The target, a MalT-like TPR region domain-containing protein from Candidatus Giovannonibacteria: MCSGELLIHMRIRYAEGNYAEAYSAANLVIIRGNITSYGNALALAYKAEAYLALNLNESLWLFIFKWYEQAFQFAQLTIGPECRIRVLRSHARSLIKMRRPGALAAMREADKLVRENNLNELEYWF

The starting binder, a 117-residue nanobody: QVQLVESGGGLVQAGDSLRLSCAASGRDFRLIDAGWFRQAPGKERERVASINWGGGSTDYADSVKGRFTISRDNAKRTLYLQMNTLKPEDTAVYYCAAIINDGRLYWGQGTQVTVSS

Co-folded model of the target and the binder:
């Protein structure tokens, strides 16, 4: 399965609630490489959200913070604001689930980018 | 191991131009996406420009649109930033960043650009 097909598979498994399969697919995207900055950023965001949905161990949530840091770095190499918007929205959802501050600020930043770039129809979910 | 090295920085006067280069070295790699970033004293690092896989799409920070041009030469594994009509506000350390086919993000060491009035 090529990296583009694997990204689609990852998104479908997440939408179905198959978080273990979504997490595994996200890891394969990241490990295989040879994918755009956009693809890497999305895979990291899906990995984080899938990991949280599995709700295994709060002491391991430090990895989620690192994955979003990396996702933002990749998002900054993308063309246009769409990837940054999607990573910010994902980050906000994860902060809410982790009961951590910053979700409102991340949502406000994403909404600002949407307004400034006339992306009001951008799908809120991945 | 892949290494990114910036060059072309220096001291110039407002209104001048500079061209920055970022040479990528190493074995058996291909550049995917790349960009230029800058960090002024006391500020966070900010994106200046980015360029995609094939070089057909670029994006710029609002503060540099129309003045700066990002380009790449894939055969030479080199990324460029042409900076025209420089302003004192452009004073910063400029970094290149790139993703290669191993999926990892690489950063250069930075080159200083100083624009005096």

Numbering is sequential along each chain, with no antibody scheme. The site joined two stretches of target helix and loop, Val29 to Asn40 and Gln73 to Arg84. The nanobody's CDR1 hydrogen-bonded to Asn34 and Ser37 in the first, CDR2 lay along Leu77 to Gly80 in the second, and CDR3 bridged the two. From the framework, Phe37 rested against target Gln76 and Leu77, while Arg47 touched Gln76 and sat near the like-charged target Arg84. All structures and binding outcomes here were computed, and none was measured.

Each variant was built on the parent, meaning the best design up to that point. Mutated residues always belong to the binder, and the residues they touch to the target.

## Variant 1: T58I

Thr58 in CDR2 only grazed target Ile79. With T58I, the nanobody was predicted to bind less strongly than the parent. No reliable pose emerged, and so slight an original contact did not explain the loss.

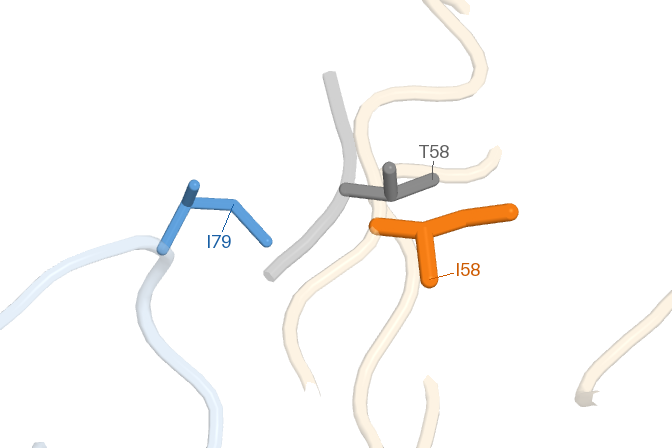
T58I beside target Ile79, with the old side chain in gray, the new one in orange and target residues in blue. In every panel, a dashed line is a polar contact in that particular model; only those that persist from model to model count as bonds in the text.

## Variant 2: S50N, D59V and I99L

In CDR2, Ser50 touched Leu77 and hydrogen-bonded to the Thr78 backbone, while Asp59 touched Ile79 and bonded to the Gly80 backbone. Ile99 in CDR3 lay against Ser37, Phe74 and Leu77. Modelled target engagement fell sharply relative to the parent. The variant could not be placed with confidence. Disturbing two backbone hydrogen bonds may have been costly, but no single mutation could be blamed.

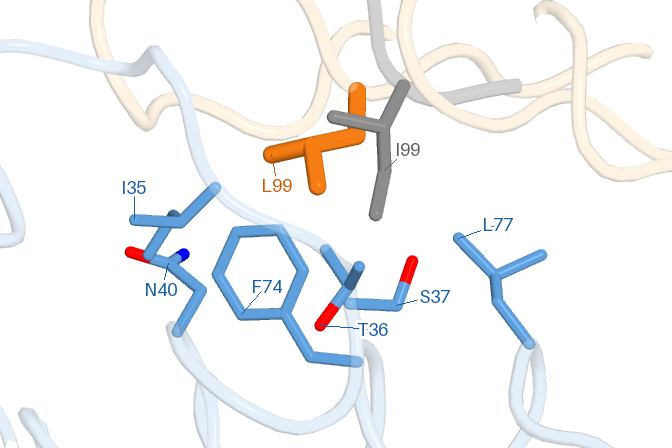
I99L among target Ser37, Phe74 and Leu77.

## Variant 3: A97F

Ala97, at the base of CDR3, made marginal contact with Leu77. Predicted affinity went far down with A97F. There was no trustworthy pose to inspect, but a phenyl ring probably needed more room than the methyl group had occupied.

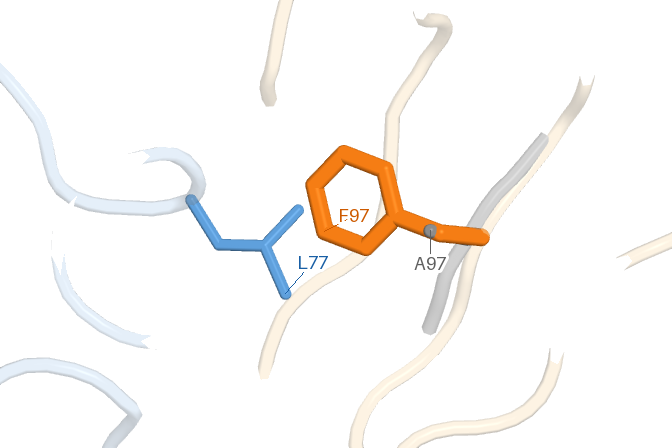
A97F near target Leu77, superimposed on the parent's pose.

## Variant 4: A34I and A97Q

Binder Ala34 in CDR1, like Ala97, just brushed target Leu77. The computed effect of replacing both was strongly unfavorable, and no convincing complex resulted. Both larger residues tried at position 97, one aromatic and one polar, had now fared badly. That suggested crowding, although A34I could have contributed here.

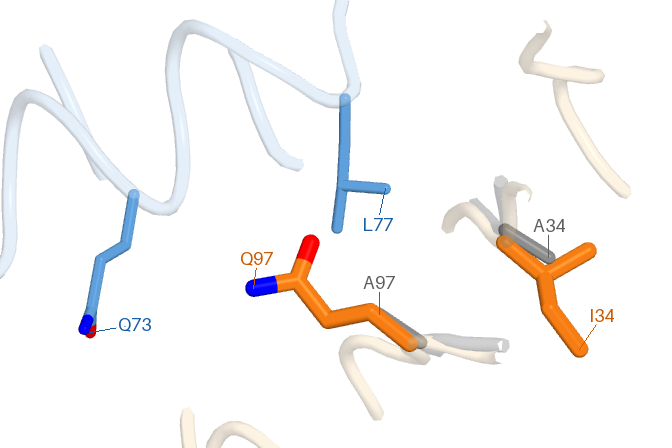
A97Q and A34I near target Gln73 and Leu77, superimposed on the parent's pose.

## Variant 5: R30K, N101R and L105F

Arg30 in CDR1 hydrogen-bonded to target Asn34, and Asn101 in CDR3 paired with the same residue backbone to backbone. Leu105, also in CDR3, leaned on Gln73 and Phe74. With all three mutated, binding was expected to decrease relative to the parent. The pose was too uncertain to show which change was responsible.

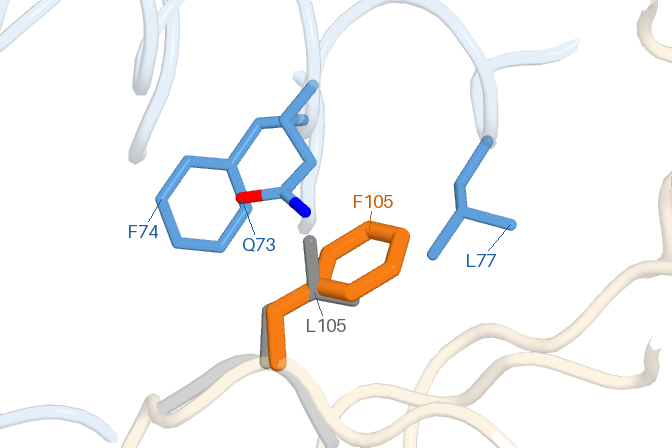
L105F beside target Gln73, Phe74 and Leu77.

## Variant 6: S57F and G103E

Ser57 in CDR2 rested on Ile79, and Gly103 in CDR3 skimmed Gly33, Asn34, Asn40 and Phe74. What the pair produced was much weaker predicted binding. No dependable pose was found. Both mutations added bulk close to the target and one added charge, so either could have spoiled the fit.

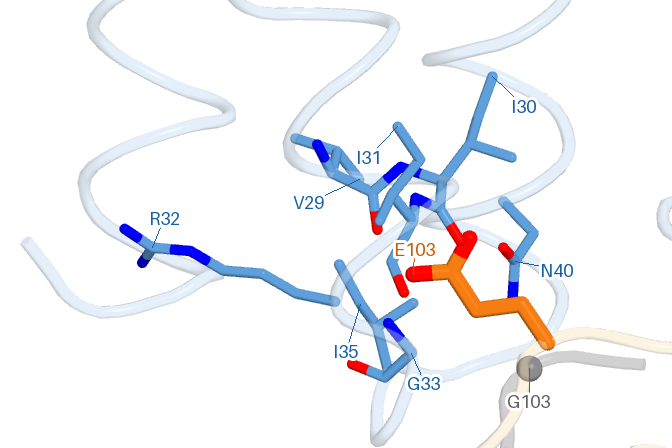
G103E near target Ile30, Gly33 and Asn40, superimposed on the parent's pose.

## Variant 7: I99Y

The parent was still the starting design, in which Ile99 packed against Ser37, Phe74 and Leu77 without forming a hydrogen bond to them. The I99Y variant was predicted to bind more strongly and became the new parent.

Tyr99 kept Ser37 and Phe74, reached Ile35 and Thr36, and hydrogen-bonded to the Ile35 backbone. It gave up Leu77, which binder Leu105 now touched. The gain plausibly came from a side chain that could serve both the nonpolar Phe74 and the polar groups beside it.

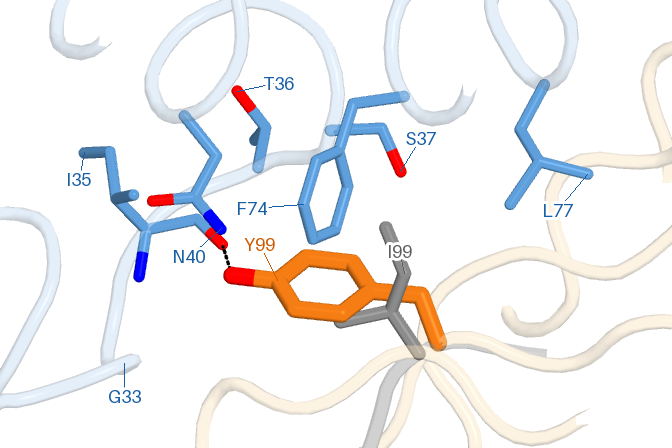
I99Y among target Ile35, Thr36, Ser37 and Phe74.

## Variant 8: D33T, D59I and G103L

Asp33 in CDR1 hydrogen-bonded to Ser37 and touched Leu77. Asp59 held Ile79 and the Gly80 backbone, and Gly103 lightly met Gly33, Asn40 and Phe74. Modelled engagement was greatly reduced, and the complex was no longer well defined. Removing two hydrogen-bonding carboxylates or crowding position 103 could each have accounted for that.

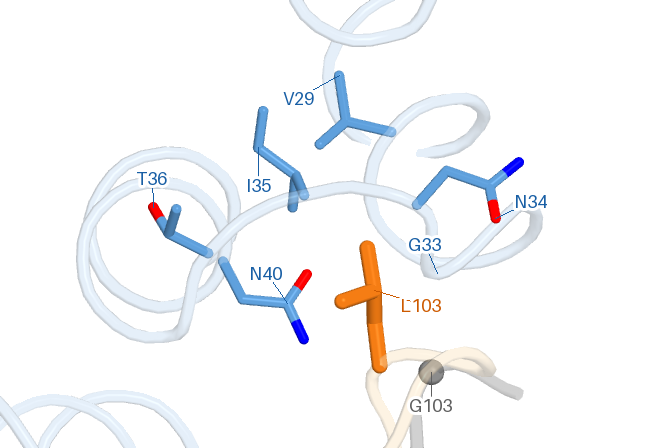
G103L near target Val29, Gly33 and Asn40, superimposed on the parent's pose.

## Variant 9: Y99S and G103S

Tyr99 bonded to the Ile35 backbone and covered Ile35 to Ser37 as well as Phe74, whereas Gly103 scarcely reached the target. Predicted affinity went up with the two serines, and both were carried forward.

Ser99 lost the tyrosine's reach but hydrogen-bonded to Ser37 and still touched Phe74. Ser103 settled against Ile30 and formed hydrogen bonds to its backbone and to Asn40. The close approach of binder Arg47 to target Arg84 also disappeared in this model. Small hydroxyl side chains seemed to suit this polar stretch, though their separate contributions were unknown.

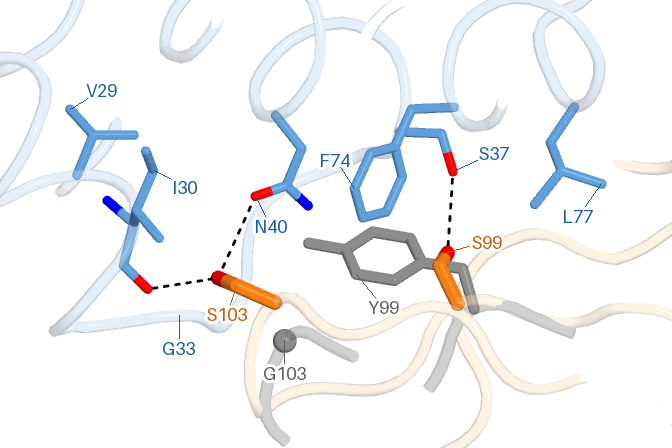
Y99S and G103S with target Ile30, Ser37, Asn40 and Phe74.

## Variant 10: D59E, D102L and S103P

Asp59 engaged Ile79 and Gly80, Ser103 bonded to Ile30 and Asn40, and Asp102 in CDR3 had no persistent target contact. The computed effect on binding was strongly unfavorable.

Glu59 kept the aspartate's contacts, and Leu102 found no steady partner. Pro103 still touched Ile30 but lost both hydrogen bonds, a likely cost of having neither a hydroxyl nor a backbone NH. The bond to the target Thr78 backbone also passed from binder Ser50 to Arg47.

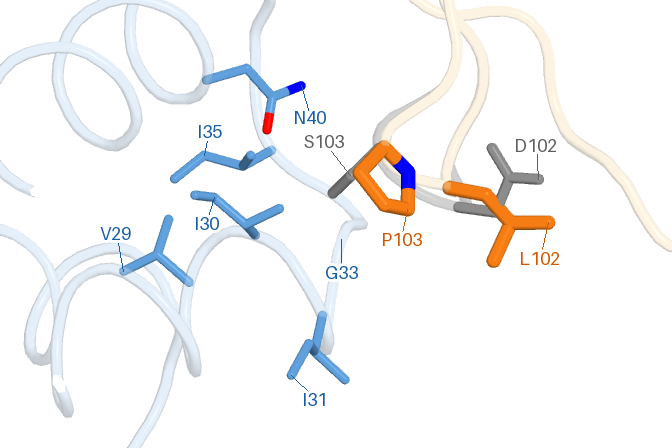
S103P and D102L with target Ile30, Gly33 and Asn40.

## Variant 11: D59P

Here Asp59, with its Ile79 contact and Gly80 hydrogen bond, was mutated alone. Binding was expected to drop far below that of the parent.

Pro59 retained Ile79 but lost the Gly80 bond. Elsewhere in the binder, Ser50 again ceded Thr78 to Arg47, Ser57 left Ile79, and Ile32 lost a contact with Asn34. Proline probably distorted the CDR2 strand as well as removing a polar anchor.

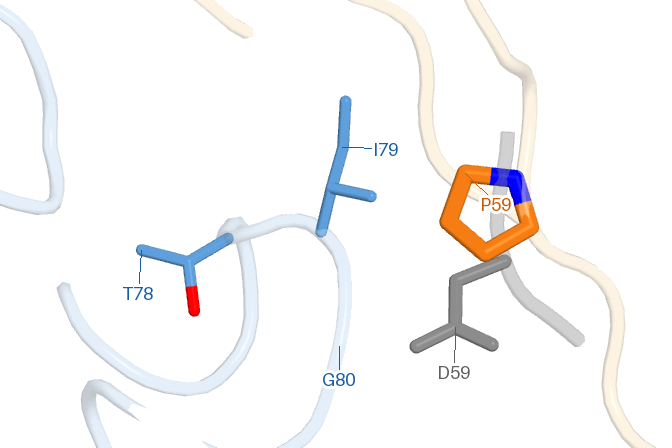
D59P beside target Thr78, Ile79 and Gly80.

## Variant 12: I51V, N101S and L105F

Ile51 in CDR2 grazed Ile79, Asn101 touched Asn34 and paired with its backbone, and Leu105 lay across Gln73, Phe74 and Leu77. These mutations produced tighter predicted binding, and all three were kept.

Val51 remained peripheral, and Ser101 preserved the backbone bond without the packing. Phe105 met the same three residues as the leucine. Binder Arg47 gained a bond to the Thr78 backbone, while binder Ile32 left Asn34. An aromatic ring may have covered the Phe74 and Leu77 patch more fully. However, L105F was never isolated and had also appeared in the unfavorable variant 5, so any benefit either depended on context or was outweighed there.

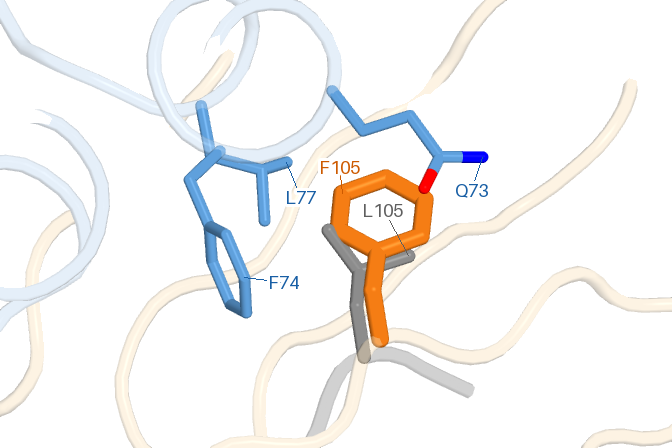
L105F with target Gln73, Phe74 and Leu77.

## Variant 13: I32L and D59E

Ile32 in CDR1 now just brushed Ile35 and Thr36, and Asp59 still held Ile79 and Gly80. The variant was predicted to bind less strongly than the parent.

Leu32 reached Asn34 and Glu59 kept both contacts, but binder Ser50 came away from Leu77. Both variants containing D59E had cost Ser50 a contact, hinting that the extra methylene shifted CDR2, though neither tested it alone.

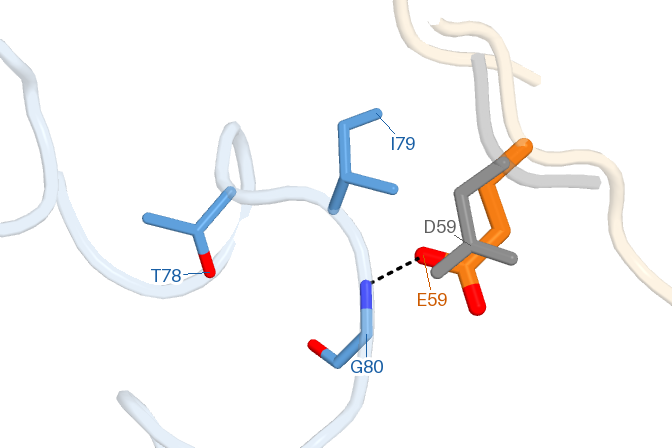
D59E beside target Thr78, Ile79 and Gly80.

## Variant 14: W53Q

Trp53 in CDR2 rested against target Asn34. Modelled engagement improved with W53Q, and this variant became the parent. Gln53 made no lasting target contact, so the contacts did not explain the gain. Possibly the bulky indole had been an awkward neighbor for that polar loop.

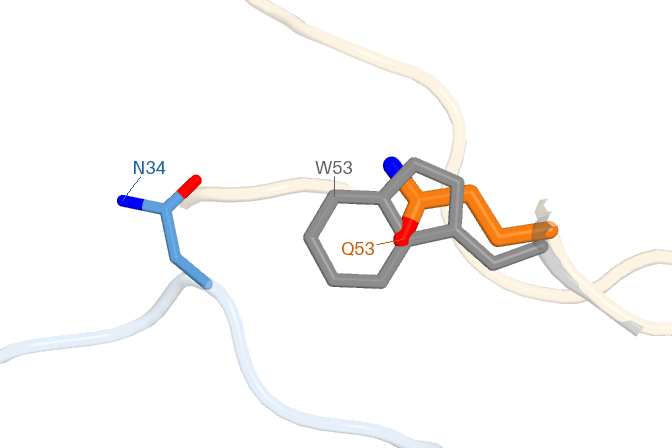
W53Q near target Asn34.

## Variant 15: S103R

Ser103 sat against Ile30 and hydrogen-bonded to its backbone and to Asn40. Predicted affinity went steeply down with S103R.

Arg103 touched both Ile30 and Ile31 and bonded to their backbones, but lost Asn40. The extra reach apparently did not compensate for that bond, or for the cost of confining a long, charged side chain.

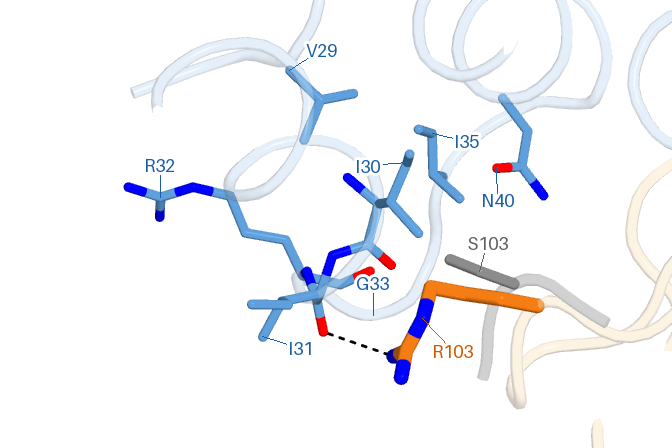
S103R among target Ile30, Ile31 and Asn40.

## What the target wants from a binder

The best design was variant 14, predicted to bind far better than the start. It carried I51V, W53Q, I99S (by way of tyrosine), N101S, G103S and L105F.

Its sequence: QVQLVESGGGLVQAGDSLRLSCAASGRDFRLIDAGWFRQAPGKERERVASVNQGGGSTDYADSVKGRFTISRDNAKRTLYLQMNTLKPEDTAVYYCAASISDSRFYWGQGTQVTVSS

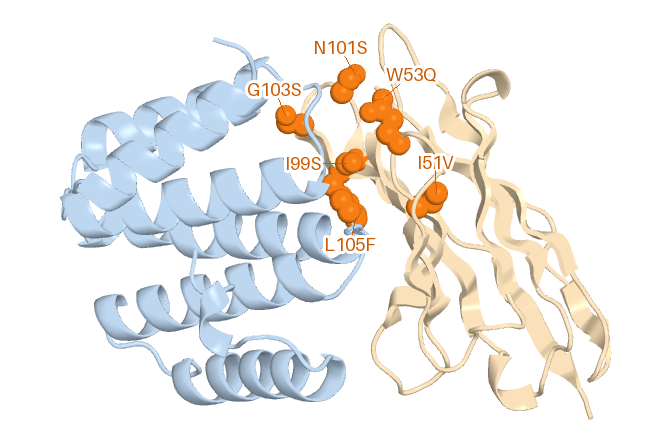
The final complex, with the target in pale blue, the binder in pale orange and side chains that differ from the start as orange spheres.

The predictions favored nonpolar cover for target Phe74 and Leu77, supplied by binder Phe37 and Phe105, with hydrogen bonds on either side. On one flank, binder Ser50 and Asp59 held the backbone of target Thr78 and Gly80, helped by framework Arg47. Every variant that replaced Asp59 fared worse, although only proline was tested alone.

On the other flank, the models favored small polar CDR3 residues: Ser99 for target Ser37, Ser101 for the Asn34 backbone, and Ser103 for Ile30 and Asn40. Tyrosine also improved on isoleucine at position 99, suggesting that hydrogen bonding mattered more there than size. Binder Arg30 and Asp33 kept their bonds to this stretch, and glutamine was preferred to tryptophan at position 53.

The predictions argued against bulk at binder positions 97 and 103, proline at 59 and probably 103, and isoleucine at 58. Overall they favored side chains that fitted the available space and met the target's polar groups, even when a larger residue would have touched more of the target.